Biochemist: The site on this cold-shock protein from Streptomycetaceae has aromatic rings exposed on its strands, with charged side chains close by. How does a binder cover the greasy part and still accommodate the charges?

The target sequence is: MSYDNKAEGQVKWFNSEKGFGFIAQDSEPDKPLPDVFVHYSAIIVEPGKYRELVDGQRVRFLITRGQKGLQAEEVEPLSKPVQGAHHRH

The starting minibinder, 83 residues long, is: MTKKERKFLFDAISRYLHKYERKGYSEKRIAELAYDFSERDFERKFGRKLSEKEMMDVMIEASFKFKPEMKLKKLAKKLGLNR

Predicted starting complex, target first:
Amino acid sequence: MSYDNKAEGQVKWFNSEKGFGFIAQDSEPDKPLPDVFVHYSAIIVEPGKYRELVDGQRVRFLITRGQKGLQAEEVEPLSKPVQGAHHRH
Amino acid sequence: MTKKERKFLFDAISRYLHKYERKGYSEKRIAELAYDFSERDFERKFGRKLSEKEMMDVMIEASFKFKPEMKLKKLAKKLGLNR
């Protein structure tokens, strides 16, 4: 499987209630890349897992250039959210 | 969504994005507030609910245009403003 057009980055923020956020692409310090919009429907999850992301989570994804901006597709989490029970209140 | 409706929503989102950016809120909070207030203003103005797709379409466009404009304004202010 080729990684042509695949990008990596970190979730800048994601609002689970509204189902959207932005991913900061990995880039060289002197060559910043634009943020990429992510909708929950683009997230690849294992069976039984929620389609959500955590701020700072590392991800791999395809970038689609739409008429309205850059959107992520086939968003693959590269690390598990490790903060279980942090929202028991 | 009509052209008039889209322009109203886009303008509302843009205004709230700028407003809360000036107030120093985080990017996440700015987006959340702009979403909520623009949705409210739209529904009051036109008397109908926005679909999630309609809201997301306009939110994406406004957010992307806001980011480049924000960077350009900051740079221009640093280089060309003197008071």

Structural biologist: It begins with two helices on the site. Binder helix 2 lies against target W13, K18 and F20, while helix 3 covers target F20, F22, F37 and K68. Every structure and binding outcome here is a prediction, with no measured affinity behind it.

Biochemist: What does M59S in the binder do to binding?

Structural biologist: It is predicted to weaken it. Binder M59, on helix 3, only grazes target F20, yet with serine the complex cannot be placed reliably. So light a contact hardly explains that; perhaps methionine also supports the binder's own packing. The starting sequence remains the working design.

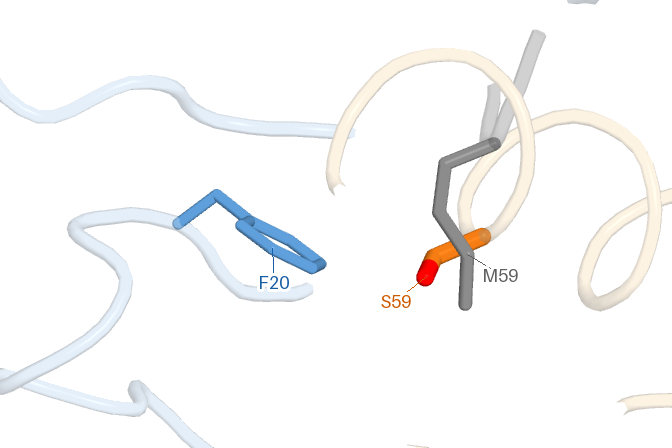
M59S beside target F20, with the old side chain gray, the new one orange and target residues blue. These views use one predicted model apiece and draw its polar contacts as dashes; the discussion ignores those that don't recur across predictions.

Biochemist: Explain what K28I does to binding.

Structural biologist: It severely impairs predicted binding. Binder K28, on helix 2, rests against target W13, and the mutant has no dependable docking geometry. Lysine's long, flexible chain may lie along the ring in a way branched isoleucine cannot. K28 stays.

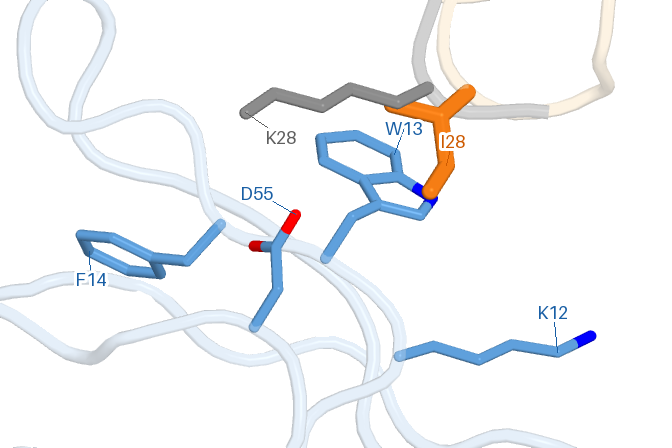
K28I overlaid on the earlier design's pose, with target K12, W13, F14 and D55.

Biochemist: Is E27W likely to gain or lose affinity?

Structural biologist: Likely to lose it, by prediction. Binder E27, on helix 2, forms a salt bridge with target K12, though it also sits near the like-charged target D35. Tryptophan cannot supply that bridge, and the mutant's placement is uncertain, so it is dropped.

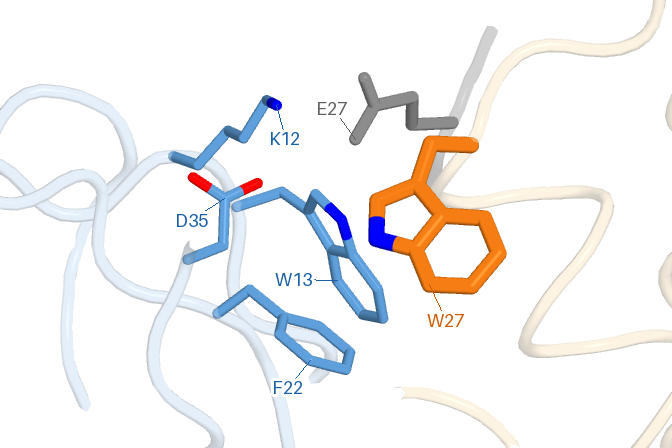
E27W with target K12, W13, F22 and D35.

Biochemist: How would R6D/E27N/K28M/K67Q change the interaction?

Structural biologist: It would greatly weaken the modelled interaction. In the working design, R6 on helix 1 skims target K68, E27 pairs with target K12, K28 meets target W13, and K67 on helix 3 pairs with target D35. Losing both salt bridges could be costly, but no trustworthy complex emerges and the substitutions cannot be separated. None is kept.

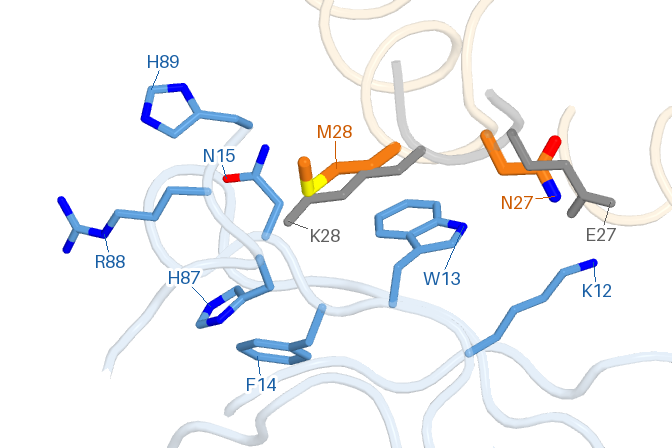
K28M and E27N with target K12, W13, F14, N15 and the H87 to H89 tail.

Biochemist: What does Y35W do?

Structural biologist: Nothing notable; predicted binding holds steady. Binder Y35, on helix 2, contacts target K18 and F20, whereas tryptophan keeps only F20. Binder M56 also leaves F20, and binder D57 and I60 leave target K68. The larger ring seems tolerated without being useful, so tyrosine stays.

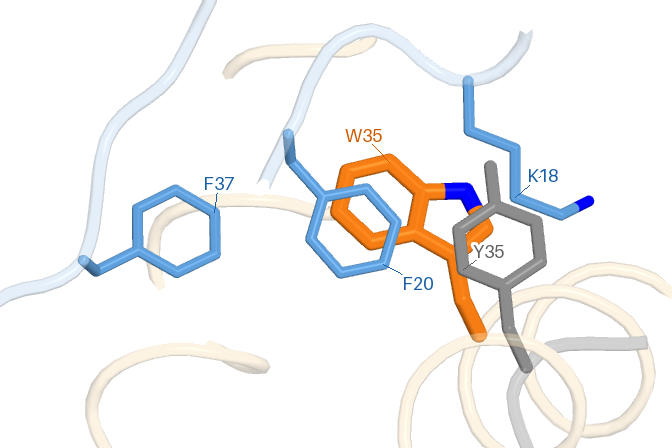
Y35W with target K18, F20 and F37.

Biochemist: Explain the effect of I60K.

Structural biologist: It enhances predicted binding, and the mutant becomes the working design. Binder I60, on helix 3, touches target F37, K68 and Q71. Lysine keeps F37 and hydrogen-bonds to Q71, suggesting that this spot suits a hydrocarbon stem with a polar tip. Binder K67 also settles against target D35, while binder D57 loses target K68.

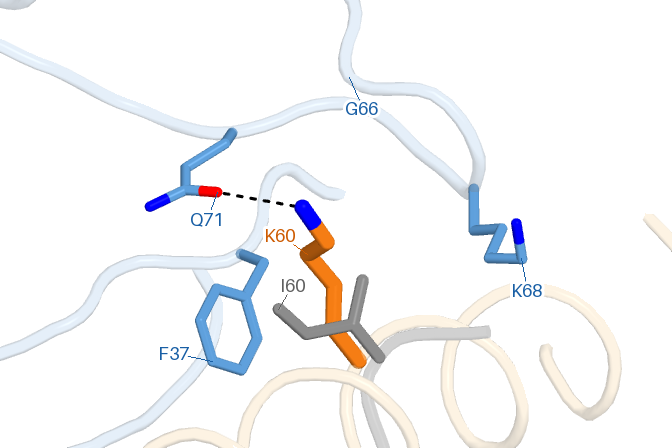
I60K with target F37, G66, K68 and Q71.

Biochemist: Does K28R/E32K/M56S/K67E gain or lose affinity?

Structural biologist: It is expected to lose a great deal. In the working design, K28 lies on target W13, hydrogen-bonds to the target F14 backbone and pairs with target D55. Binder E32, on helix 2, hydrogen-bonds to target N15, and M56, on helix 3, covers target F20 and H39. K67E could turn attraction to target D35 into repulsion, but without a reliable pose that is only one candidate. The set is discarded.

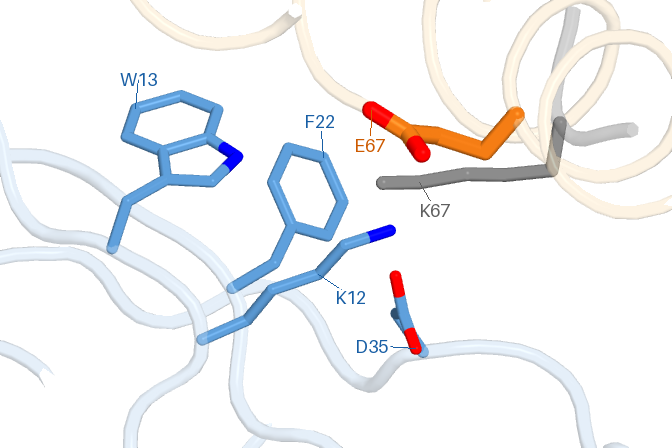
K67E with target K12, W13, F22 and D35.

Biochemist: How would E27R/E32N/E52Y/M56N change things?

Structural biologist: They would sharply weaken predicted binding. Binder E27 now hydrogen-bonds to target W13 besides pairing with K12, and arginine would bring a positive charge to that lysine. The other substitutions alter binder E32 at target N15, M56 at target F20, and E52, on helix 3, which hydrogen-bonds to target H39. The docking is too uncertain to assign blame, and the working design stands.

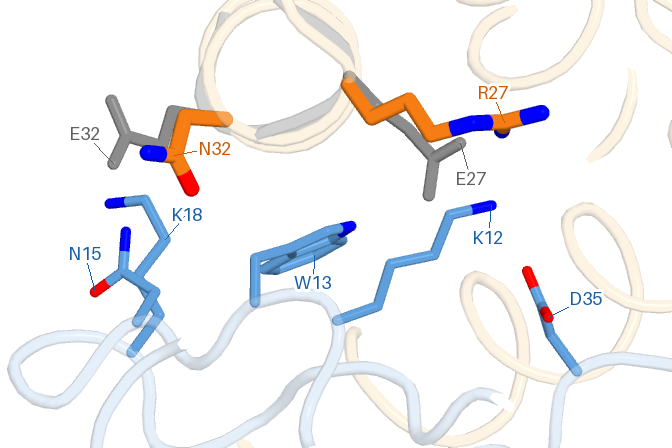
E27R and E32N overlaid on the earlier design's pose, with target K12, W13, N15, K18 and D35.

Biochemist: What does R6K/K60E/E61D/F64H do to binding?

Structural biologist: It weakens it greatly in the prediction. Binder position 6 moves out of steady reach of target K68. On helix 3, E60 keeps target F37 but lacks the Q71 hydrogen bond, and D61 still touches target K68. Where binder F64 meets target G69, histidine adds K68 and L70, including a backbone hydrogen bond to L70. However, binder K67 loosens from target F22 and D35. The new contacts evidently do not rescue the combination, which is dropped.

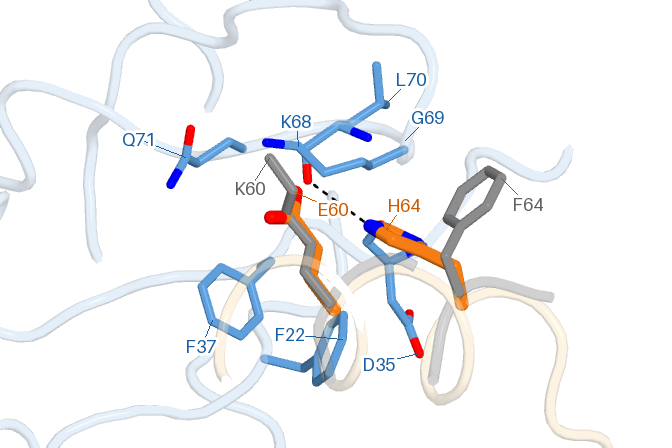
F64H and K60E with target F22, D35, F37, K68, G69, L70 and Q71.

Biochemist: Explain what E27Q does.

Structural biologist: It impairs computed binding severely. Glutamine has nearly the same shape as glutamate, but the salt bridge to target K12 becomes a hydrogen bond, and the bond to target W13 disappears. Binder K67 again loosens from target F22 and D35. I infer that the negative charge matters, even near D35, so E27 stays.

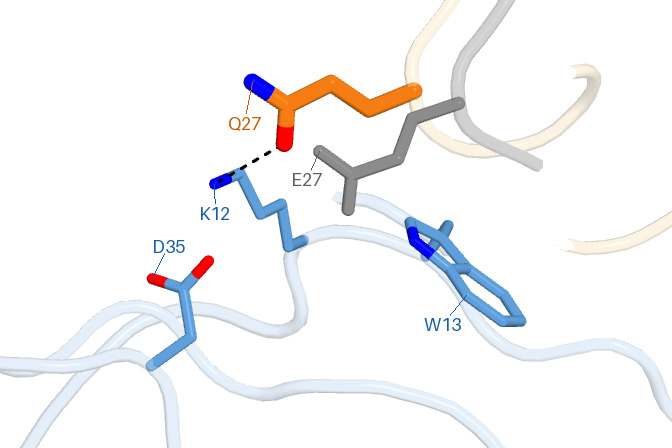
E27Q with target K12, W13 and D35.

Biochemist: Would you expect R6D/K28F/E52Y/S63I to gain or lose affinity?

Structural biologist: To lose heavily, going by the prediction. Phenylalanine cannot reproduce binder K28's polar bonds to target F14 and D55. The mutant also changes R6 near target K68, E52 at target H39, and S63, on helix 3, at target F22. With no credible arrangement to inspect, the cause stays open, and nothing carries forward.

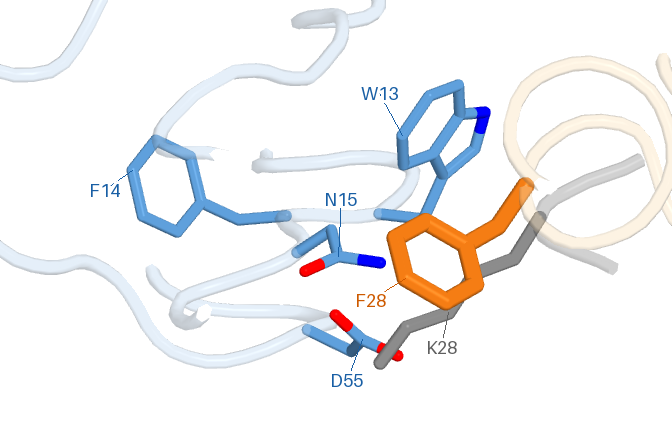
K28F overlaid on the earlier design's pose, with target W13, F14, N15 and D55.

Biochemist: How would S63M change the interaction?

Structural biologist: It would strengthen the modelled interaction, and it joins I60K in the working design. Both serine and methionine touch target F22, so the partner is unchanged. Methionine's longer, pliable, nonpolar chain probably covers that ring better than a small hydroxyl side chain does.

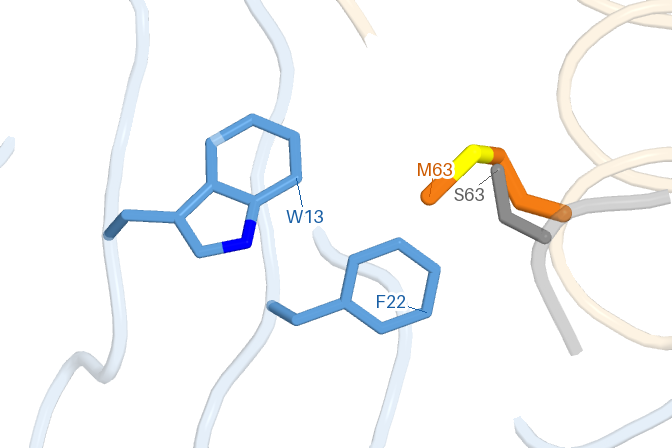
S63M with target W13 and F22.

Biochemist: What does S14T/M56I/P68A/K74R do?

Structural biologist: It strengthens predicted binding, and all four substitutions enter the working design. Binder I56 keeps methionine's contacts with target F20 and F37 but gives up H39. Binder position 14, on helix 1, and positions 68 and 74, on helix 3, have no lasting target contact before or after. Replacing proline might steady the helix, but the contacts do not explain the gain, and no single substitution can claim it.

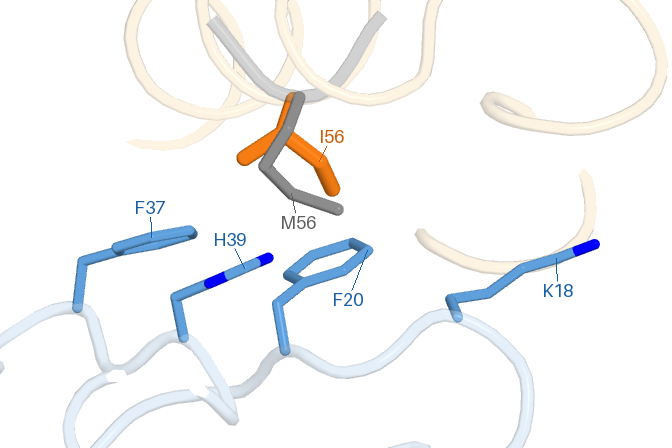
M56I with target K18, F20, F37 and H39.

Biochemist: Explain the effect of R6V/E27K/E32I/K67E.

Structural biologist: It badly impairs predicted binding. Binder R6 is now clear of the target, and E32 sits near the like-charged target E17, so those substitutions look mild. The others reverse the charges facing target K12 and D35, a plausible cause, although the mutant's position is unresolved and neither reversal is isolated. The working design is unchanged.

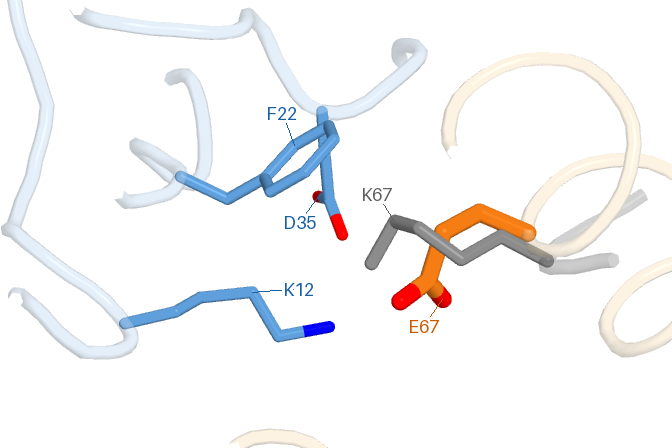
K67E with target K12, F22 and D35.

Biochemist: Is Y35P likely to gain or lose affinity?

Structural biologist: It is predicted to lose a lot. Binder Y35 spans target K18 and F20, while proline only brushes K18. Binder A31 picks up F20, but I56 loses it, and binder K28 loses its bond to the target F14 backbone. Proline removes the ring and may also distort helix 2, so tyrosine remains.

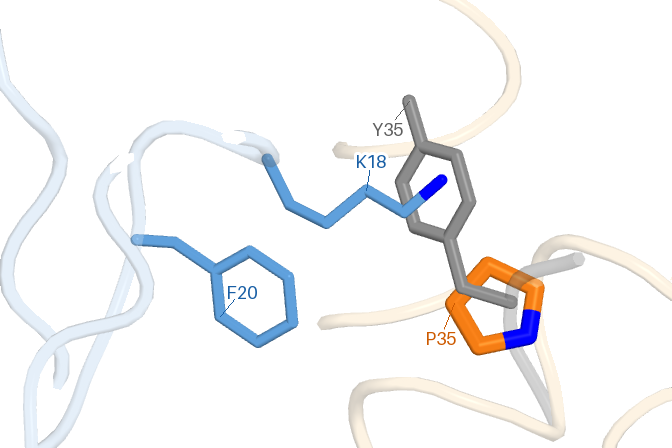
Y35P with target K18 and F20.

Biochemist: How would E32L/K60Y/M63F/F64M change the interaction?

Structural biologist: It would be much weaker, as modelled. Binder L32 touches target N15 and removes the like-charge pairing with E17, while binder F63 reaches target W13 as well as F22. Binder Y60 keeps target F37 but trades the Q71 hydrogen bond for one to the G69 backbone. Binder F64 at this stage contacts target F22, F37, K68, G69 and L70, and methionine retains only F22 and G69. That shrinkage may contribute, though it is not isolated. The set is not adopted.

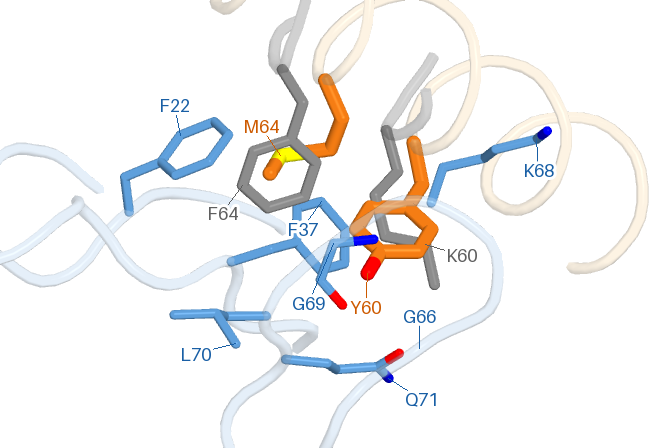
F64M and K60Y with target F22, F37, G66, K68, G69, L70 and Q71.

Biochemist: What does E61A do to binding?

Structural biologist: Little; computed binding stays about level. Binder E61 touches target K68 and forms a salt bridge with it, while alanine keeps only the contact. That bridge seems dispensable, perhaps because water competes well for both charges. With no clear gain, E61 stays.

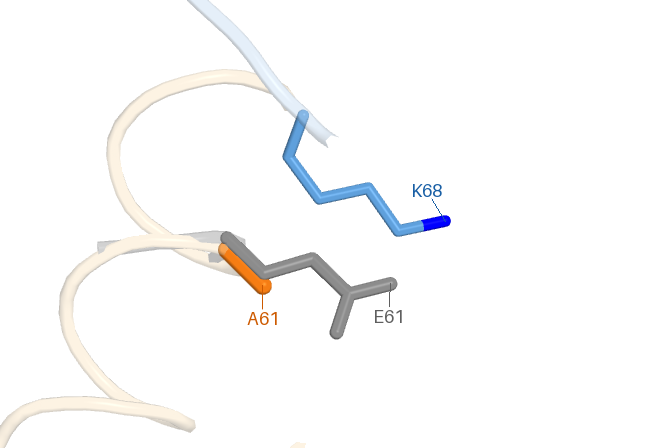
E61A beside target K68.

Biochemist: Explain what Y35R does.

Structural biologist: It strongly impairs predicted binding. Arginine would replace the ring lying against target K18 and F20 with a positive charge near that lysine, and the complex has no convincing geometry. Taken with tryptophan and proline, this suggests that binder position 35 needs an aromatic side chain. Y35 is retained.

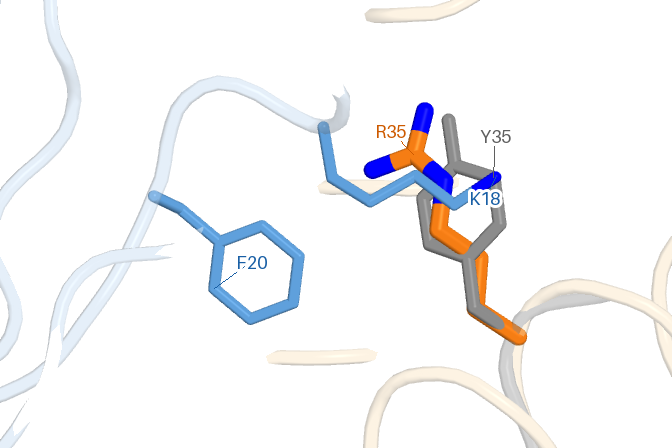
Y35R overlaid on the earlier design's pose, with target K18 and F20.

Biochemist: Does K60W gain or lose affinity?

Structural biologist: It is expected to lose some. Binder W60 spreads over target F37, K68, G69 and Q71 but lacks lysine's hydrogen bond to Q71. Binder E52 gains target Y40, and the salt bridge to target K68 passes from binder E61 to D57. As with isoleucine, nonpolar contact seems worth less here than lysine's polar tip. K60 stays.

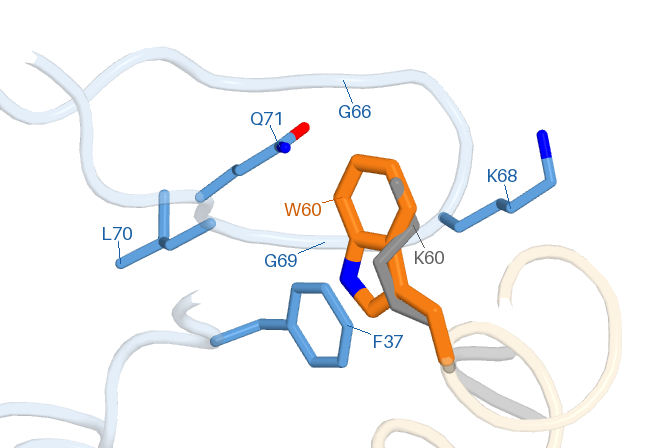
K60W with target F37, G66, K68, G69, L70 and Q71.

Biochemist: Which design comes out best overall?

Structural biologist: The one carrying S14T/M56I/I60K/S63M/P68A/K74R. Its predicted binding is far better than that of the starting design, and its interface is modelled with confidence.

Its sequence is: MTKKERKFLFDAITRYLHKYERKGYSEKRIAELAYDFSERDFERKFGRKLSEKEMIDVMKEAMFKFKAEMKLKRLAKKLGLNR

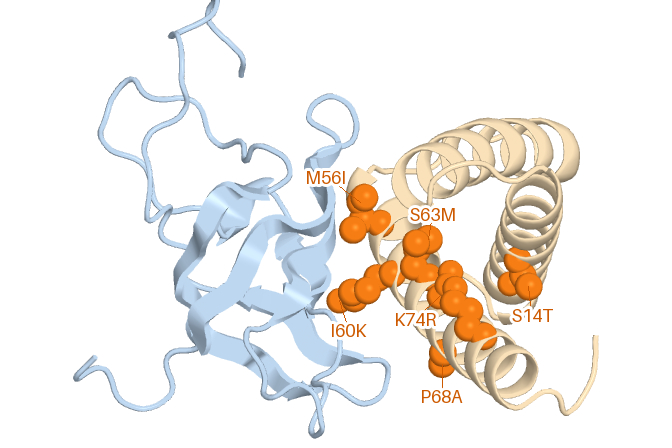
The whole final complex, with the target pale blue, the binder pale orange and side chains that differ from the start as orange spheres.

Biochemist: So what does this target want from a binder?

Structural biologist: The predictions favor nonpolar cover for its rings, with well-placed polar groups alongside. On binder helix 2, that means a negative charge at 27 for target K12, lysine at 28 lying along target W13 and reaching the F14 backbone and D55, and an aromatic ring at 35 against target F20.

On helix 3, they favor methionine at 59 by target F20, methionine at 63 on target F22, and lysine at 60 crossing target F37 to Q71. A hydrophobic residue at 56 for target F20 and F37, phenylalanine at 64 among target F22, F37 and K68 to L70, and lysine at 67 for target D35 also look suitable, though their support comes only from combined substitutions.

They disfavor removing the charge at binder 27, isoleucine at 28, proline or arginine at 35, serine at 59 and tryptophan at 60. Contacts also differ in worth: the salt bridge at binder 61 can go with little predicted cost, while the one at 27 appears to anchor the interface.